# Mutating a nanobody against a Spirosoma dehydratase

The target is a 3-hydroxyacyl-ACP dehydratase from Spirosoma, a type of enzyme involved in fatty acid synthesis.

Target sequence: MQPFLHQTGFYTIRTCTGDRQQLRATICFNRDHTIYAGHFPDRPITPGVCLYQLVKEIGMLGWQLPLRLLRAGSMKFLRLVPPTDPDIIVSLRADWTDETTVSVAATVQSGEHVAGKFQVVFSTLSYS

Starting nanobody: EVQLVESGGGLVQAGGSLRLSCVASGITGGLLFMAWYRQPPGNERDWVATIIVDITLYADSVKGRFTVSRDNAKNTLYLQMNSLEPEDTATYYCWDAVTDIWGQGTLVTVSS

This is the structural model for those sequences.
Amino acid sequence: MQPFLHQTGFYTIRTCTGDRQQLRATICFNRDHTIYAGHFPDRPITPGVCLYQLVKEIGMLGWQLPLRLLRAGSMKFLRLVPPTDPDIIVSLRADWTDETTVSVAATVQSGEHVAGKFQVVFSTLSYS
Amino acid sequence: EVQLVESGGGLVQAGGSLRLSCVASGITGGLLFMAWYRQPPGNERDWVATIIVDITLYADSVKGRFTVSRDNAKNTLYLQMNSLEPEDTATYYCWDAVTDIWGQGTLVTVSS
């Protein structure tokens, strides 16, 4: 099953490149998505928790692994992100502390500006 | 440790109502991005409803009959299910997107 926001068409991935140590993806948000009708009418803005979820989903898709949050070191939301902003870049750097645990430093950029910064630790073990 | 525990399932006649609860423990920062899924007997797990901050999303098959809500003071996610049909028979699971943790499920059986 694809990750929730990706599966619902909240964003599309234009490019995603990298390896086990790093990922860089270019994405576009879908301004017509139901989330933006609710957040907010006449002023669509990407919810901060959706920026975090976007980072997690890029990691899941790019590394082809489940990612379950073990610990959040920080989550910083630095700029509002309308769905119409061009050039959205999601960057992840991975530090694998063992085969199934990864510390991730990530950014979401809108053009030249960092809109979100995240330092989080994930498990790659499946939860089914 | 994050844990999600569903309750409120049971046997109900078609046309009836049930309210499911999902109590979360170990989640810091509130219940910002959570969902209900269901697994009918012998079938795959299907998406039912999602709440993101104050935005609610529903699968077409439940739209207008089911309502997702939360009470942050109780760390509880709810699913109000009205006008139940036999096709709603399933084990219902809550899911926290932030942690990617699932509950163990609660069984809903709708008799004709």

The site on the target includes helix residues Phe4, Leu5, Thr34, Ile35, Val49, Tyr52, Gln53 and Lys56, strand residues Arg68 and Leu69, and nearby loops. Numbering runs sequentially along each chain, without an antibody scheme.

All structures and binding effects here are computed, not measured. Each trial makes one mutation in the baseline, the best nanobody so far.

## Trial 1: Asp100Glu

Asp100Glu, in CDR3, is computed to be unfavorable. Aspartate rests against the target's Arg68, while the longer glutamate lies against Lys56 and forms a salt bridge with it. The new charge pair apparently does not repay leaving Arg68.

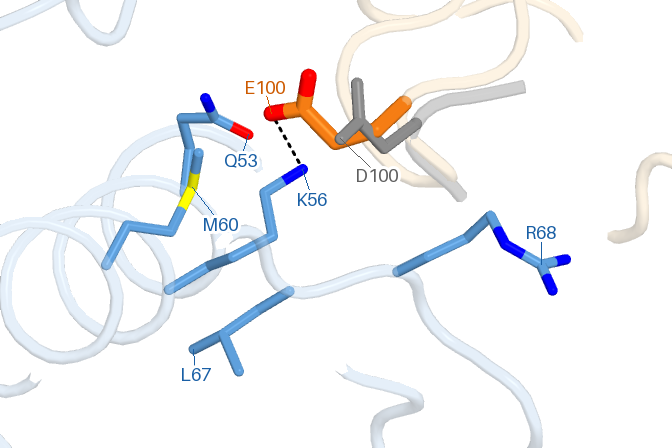
Asp100Glu near the target's Lys56 and Arg68, with the old side chain gray, the new one orange and target residues blue. Each close-up shows one of several predicted models, with close polar atoms joined by dashes; a bond that most other predictions lack is treated as absent in the text.

## Trial 2: Asp100Ser

With Asp100Ser, the nanobody is far less likely to bind, by the model. No reliable pose emerges, so contacts cannot be compared. Beside the target's Lys56 and Arg68, negative charge may matter.

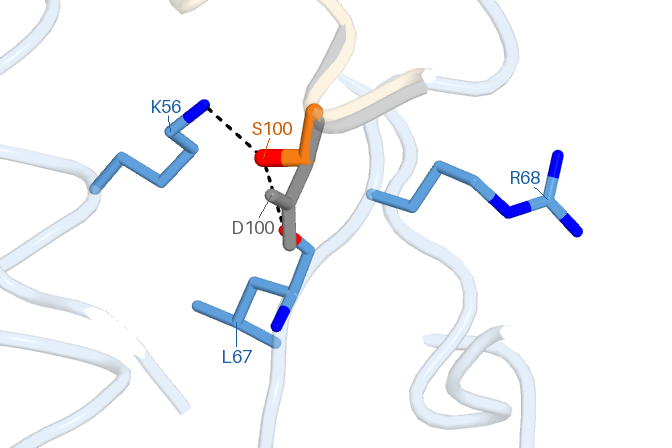
Asp100Ser with the target's Lys56, Leu67 and Arg68.

## Trial 3: Val53Leu

The CDR2 mutation Val53Leu is computed to be favorable. Valine grazes the target's Pro47 and Val49, and leucine grazes His39 and Pro47. Elsewhere, the binder's Leu57 leaves Phe4 and its Asp100 leaves Arg68. These contacts do not explain the gain, but Leu53 joins the baseline.

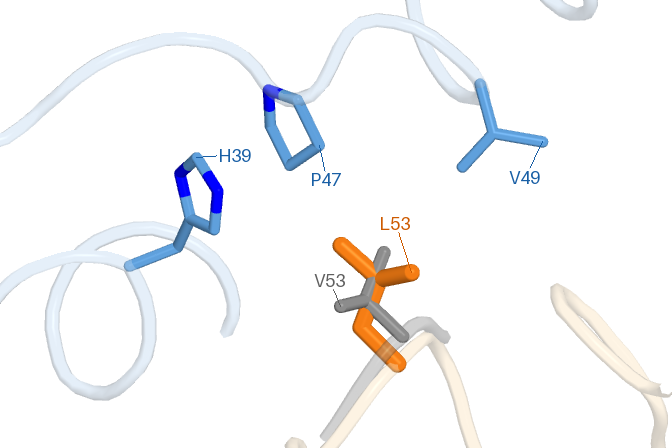
Val53Leu with the target's His39, Pro47 and Val49.

## Trial 4: Thr99Ala

Thr99Ala, in CDR3, makes binding less likely in the model. Both residues form the same backbone-to-backbone hydrogen bond with the target's Leu69, so the contacts leave the loss unexplained.

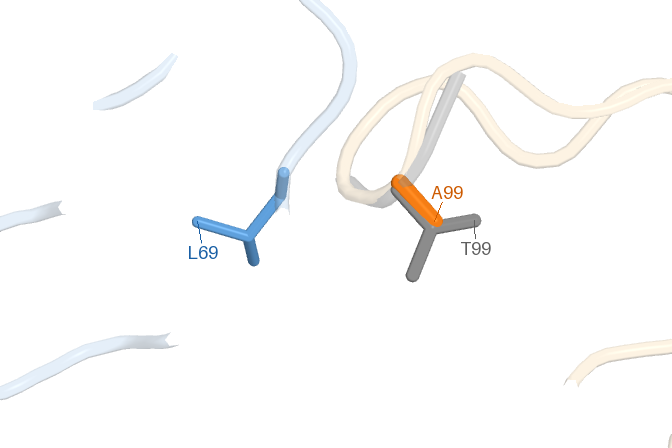
Thr99Ala beside the target's Leu69.

## Trial 5: Leu53Ala

Leu53Ala is computed to be strongly unfavorable. Leucine lightly touches the target's His39 and Pro47, whereas alanine keeps no consistent contact. A methyl group is probably too short to reach this surface.

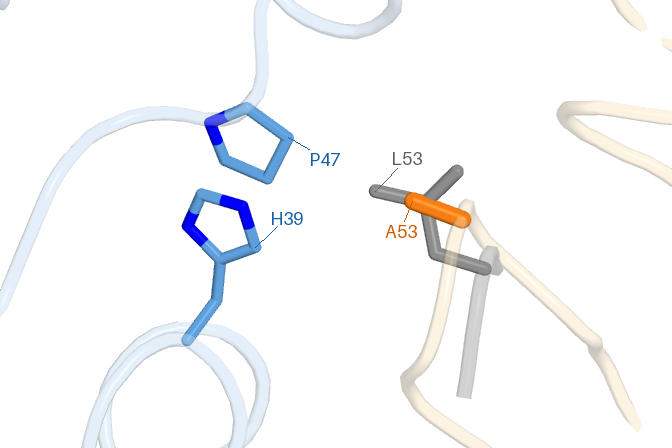
Leu53Ala with the target's His39 and Pro47.

## Trial 6: Phe33Ile

In CDR1, Phe33Ile leaves the nanobody much less likely to bind, by the model. Phenylalanine nestles against the target's Phe4, Leu5, Val49 and Gln53, and isoleucine retains only Phe4 and Val49.

The binder's Trp47, Leu57 and Asp100 gain contacts, but CDR3 loses its hydrogen bonds to the target's Tyr52 and Leu69. The flat ring may help seat the wider interface.

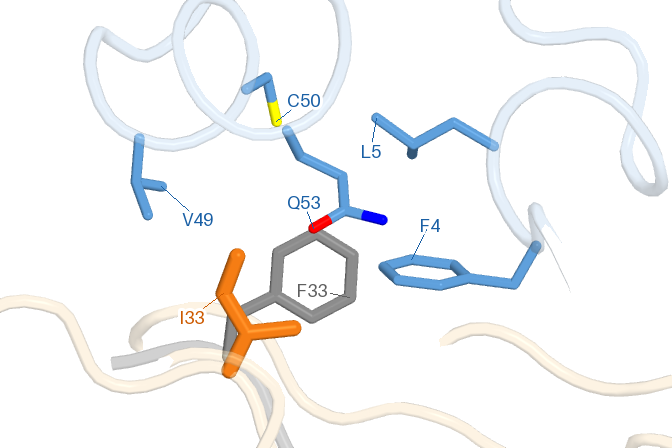
Phe33Ile with the target's Phe4, Leu5, Val49 and Gln53.

## Trial 7: Phe33Tyr

Phe33Tyr is computed to be highly unfavorable. Of phenylalanine's partners on the target, tyrosine keeps only Val49. The nanobody shifts, bringing its Trp47 onto the target's Gln7 and Thr8 and breaking CDR3's hydrogen bonds to Lys56 and Tyr52. This largely nonpolar patch seems to have no place for the added hydroxyl.

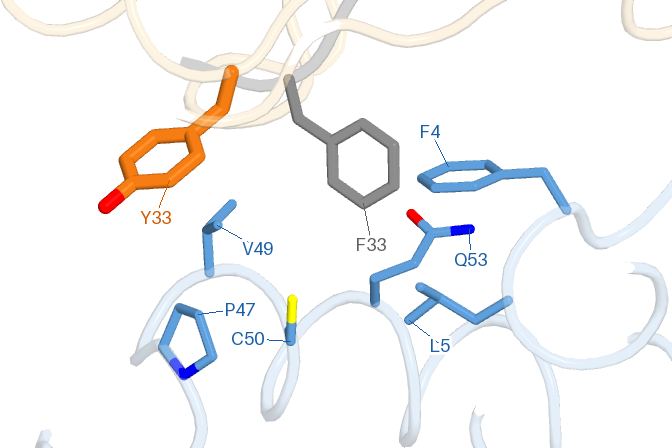
Phe33Tyr with the target's Phe4, Leu5, Val49 and Gln53.

## Trial 8: Ile55Met

By the model, Ile55Met in CDR2 lowers the likelihood of binding. Both side chains lie against the target's Ile35, Gly38 and His39, and the binder's Asp100 even regains Arg68. The contacts offer no explanation, though the stiffer, branched isoleucine may fit more snugly.

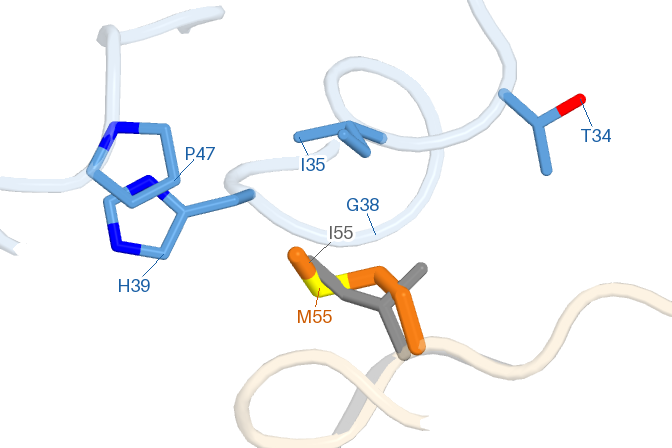
Ile55Met with the target's Ile35, Gly38 and His39.

## Trial 9: Leu57Met

Leu57Met, also in CDR2, makes the nanobody more likely to bind, by the model. Leucine touches the target's Thr34 and Ile35. Methionine keeps Thr34 and trades Ile35 for Phe4 and His33, while the binder's Ile55 loses His39. The longer, flexible chain plausibly helps by reaching the Phe4 ring. Met57 is carried forward.

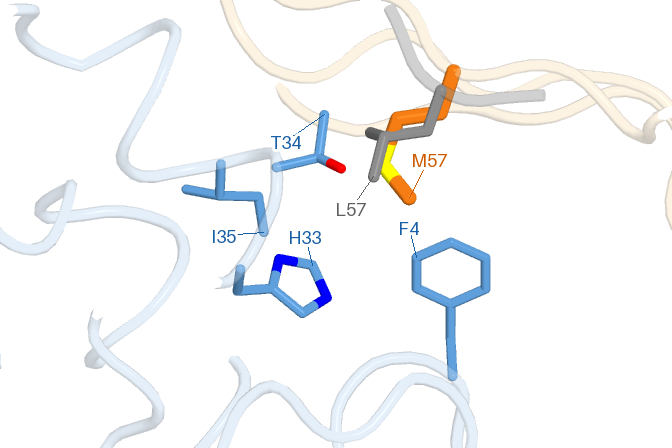
Leu57Met with the target's Phe4, His33, Thr34 and Ile35.

## Trial 10: Phe33Arg

Phe33Arg is computed to be very unfavorable. Phenylalanine's packing gives way to a complex the model cannot place with confidence. Putting a charge among the target's Phe4, Leu5 and Val49 is probably costly.

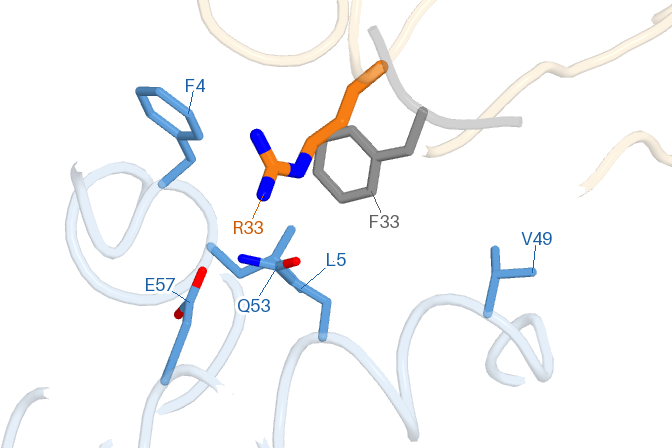
Phe33Arg with the target's Phe4, Leu5, Val49, Gln53 and Glu57.

## Trial 11: Leu53Phe

The model finds binding far less likely with Leu53Phe. In the current baseline, leucine sits against the target's Pro47 and Val49, and so does phenylalanine. The unchanged partners reveal no cause, but the rigid ring may be too bulky here.

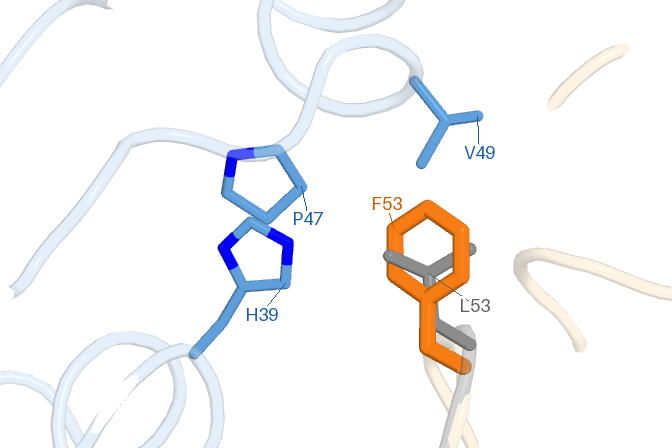
Leu53Phe with the target's His39, Pro47 and Val49.

## Trial 12: Phe33Met

For Phe33Met, the computed effect is strongly unfavorable. Methionine preserves contact with the target's Phe4, Val49 and Gln53, and exchanges Leu5 for Cys50. Being hydrophobic seems insufficient, perhaps because a flexible chain cannot reproduce the ring's broad face.

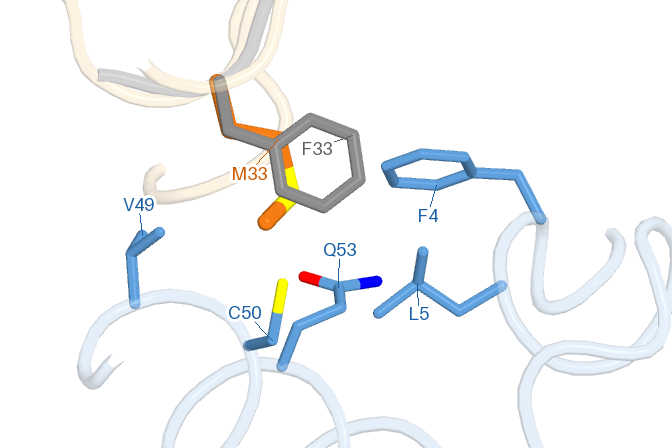
Phe33Met with the target's Phe4, Leu5, Val49, Cys50 and Gln53.

## Trial 13: Val98Ser

Val98Ser, in CDR3, is much less likely to bind than the baseline, by the model. Serine keeps the backbone hydrogen bond to the target's Tyr52 but loses valine's packing against it.

The binder's Leu32 also leaves Val49 and its Thr99 loses the bond to Leu69, although its Trp102 picks up Met1. Valine's nonpolar bulk may steady the loop.

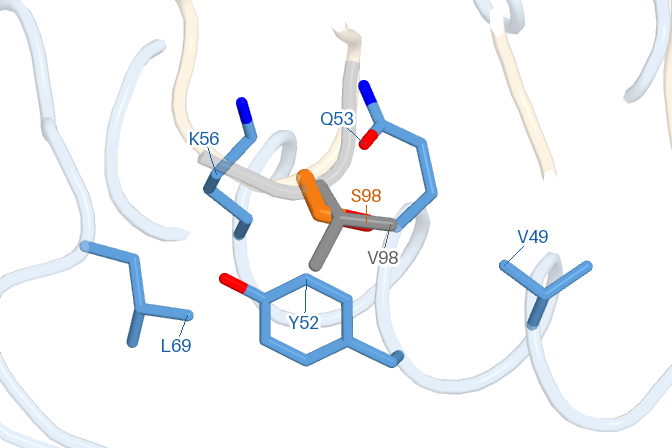
Val98Ser with the target's Val49, Tyr52 and Leu69.

## Trial 14: Phe33Gln

Phe33Gln is computed to be deeply unfavorable. The model gives no dependable pose to compare with phenylalanine's. A polar amide is presumably a poor partner for the target's Phe4, Leu5 and Val49.

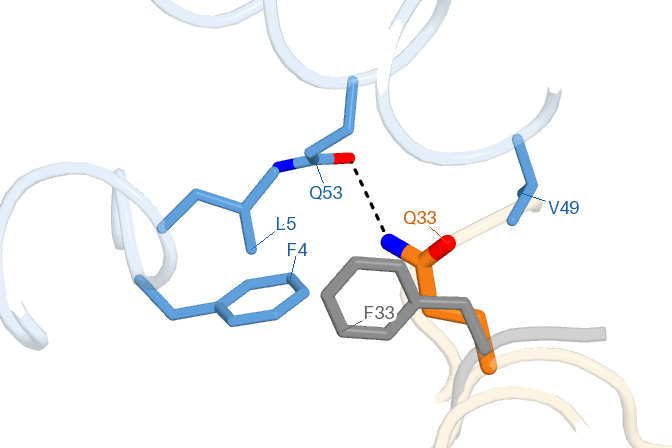
Phe33Gln with the target's Phe4, Leu5, Val49 and Gln53.

## Trial 15: Phe33Trp

Phe33Trp sharply reduces the modelled likelihood of binding. Tryptophan holds on to the target's Phe4, Leu5 and Gln53 but loses Val49. The binder's Trp95 comes away from Phe4, and its Val98 loses both packing and hydrogen bonding with Tyr52. The larger ring system may push its neighbors out of place.

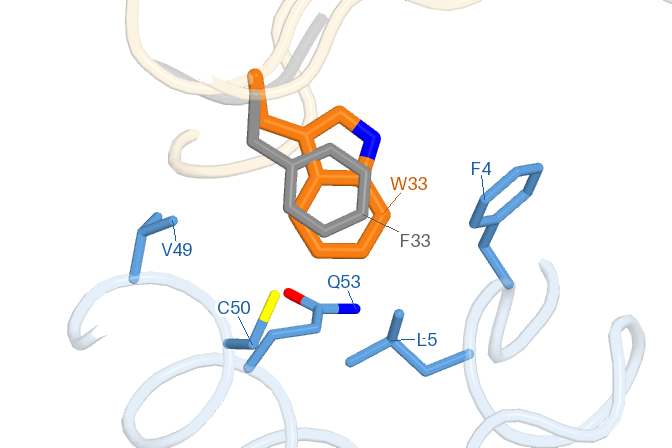
Phe33Trp with the target's Phe4, Leu5, Val49 and Gln53.

## Trial 16: Val98Leu

Val98Leu is computed to be unfavorable. Leucine keeps valine's packing and backbone bond with the target's Tyr52 and adds Val49, while the binder's Ile101 and Trp102 engage Tyr127. The added contacts do not account for the decline. Valine's compact, branched shape may simply suit the loop better.

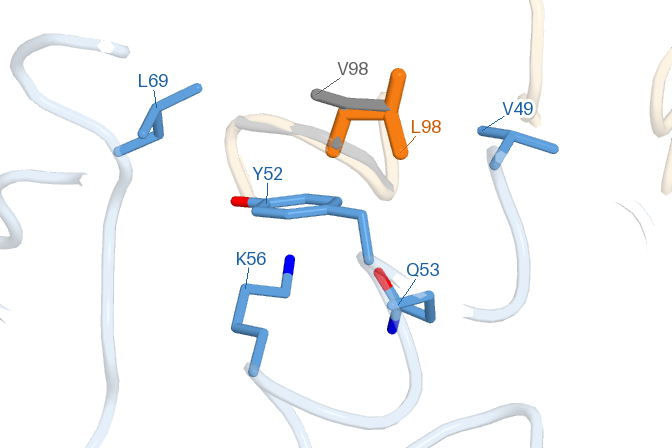
Val98Leu with the target's Val49 and Tyr52.

## Trial 17: Thr99Tyr

Thr99Tyr is computed to be favorable. Tyrosine retains threonine's backbone bond to the target's Leu69 and also packs against that residue. The binder's Tyr37, Trp95 and Trp102 gain contact with the target's Gln2. The ring probably reinforces the backbone pairing with nonpolar contact, and Tyr99 enters the baseline.

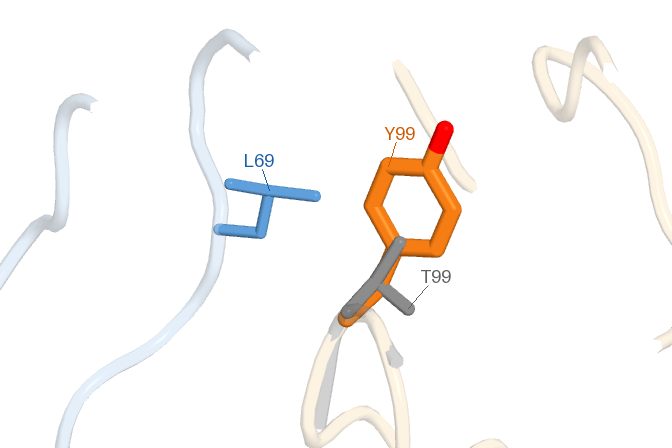
Thr99Tyr beside the target's Leu69.

## Trial 18: Tyr99Ala

With Tyr99Ala, binding becomes less likely, by the model. The backbone bond to the target's Leu69 survives, but the packing disappears. The binder's Tyr37 loses Gln2, while its Asp100 gains a salt bridge to Lys56. This supports the inference that the side chain at 99 contributes alongside the backbone.

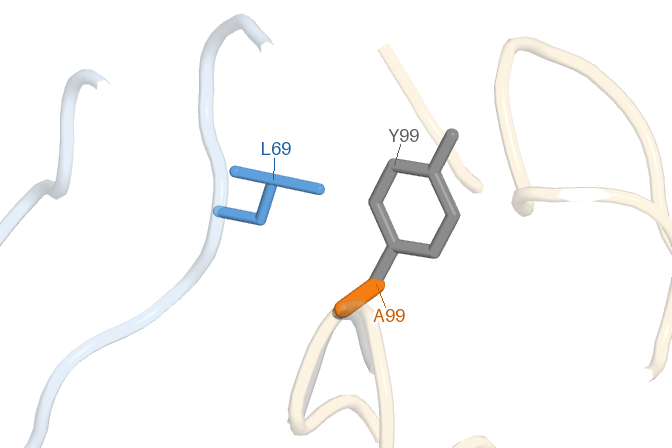
Tyr99Ala beside the target's Leu69.

## The final design

The best design combines Val53Leu, Leu57Met and Thr99Tyr. Its interface is predicted with confidence, and by the model it is far more likely to bind than the starting nanobody.

Final sequence: EVQLVESGGGLVQAGGSLRLSCVASGITGGLLFMAWYRQPPGNERDWVATIILDITMYADSVKGRFTVSRDNAKNTLYLQMNSLEPEDTATYYCWDAVYDIWGQGTLVTVSS

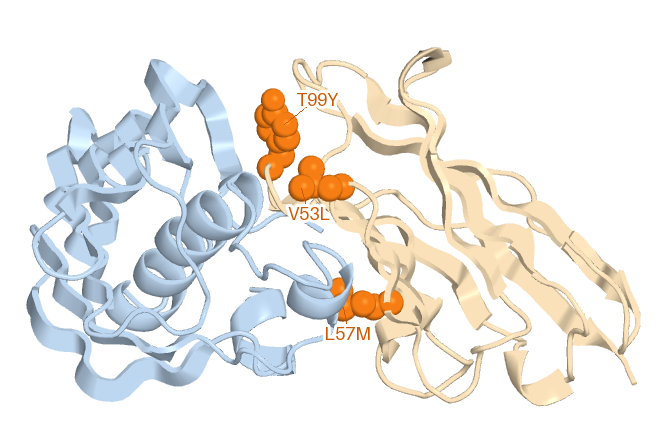
The final complex, with the target pale blue, the binder pale orange and side chains that differ from the start as orange spheres.

## What this target wants

The predictions favor a hydrophobic center built on the binder's Phe33, which meets the target's Phe4, Leu5, Val49 and Gln53. Every replacement tried, whether aliphatic, polar, charged or a larger aromatic, is computed to be strongly unfavorable. The binder's Trp47, Thr50 and Trp95 also surround Phe4, though they were not varied.

In CDR2, the model prefers medium-sized nonpolar side chains: leucine at 53 against the target's Pro47 and Val49, isoleucine at 55 against Ile35 and Gly38, and methionine at 57 against Phe4 and Thr34.

In CDR3, the binder's residues 97, 98 and 99 make backbone hydrogen bonds to the target's Lys56, Tyr52 and Leu69, respectively. The predictions favor compact valine at 98, tyrosine at 99 to cover Leu69, and a short acidic aspartate at 100 near Arg68.

They argue against replacing Phe33, shrinking 53 or 99, placing a ring at 53, or putting serine at 98 or 100. Longer side chains at 55, 98 and 100 also fare worse in the model, even when they bring new contacts or a salt bridge.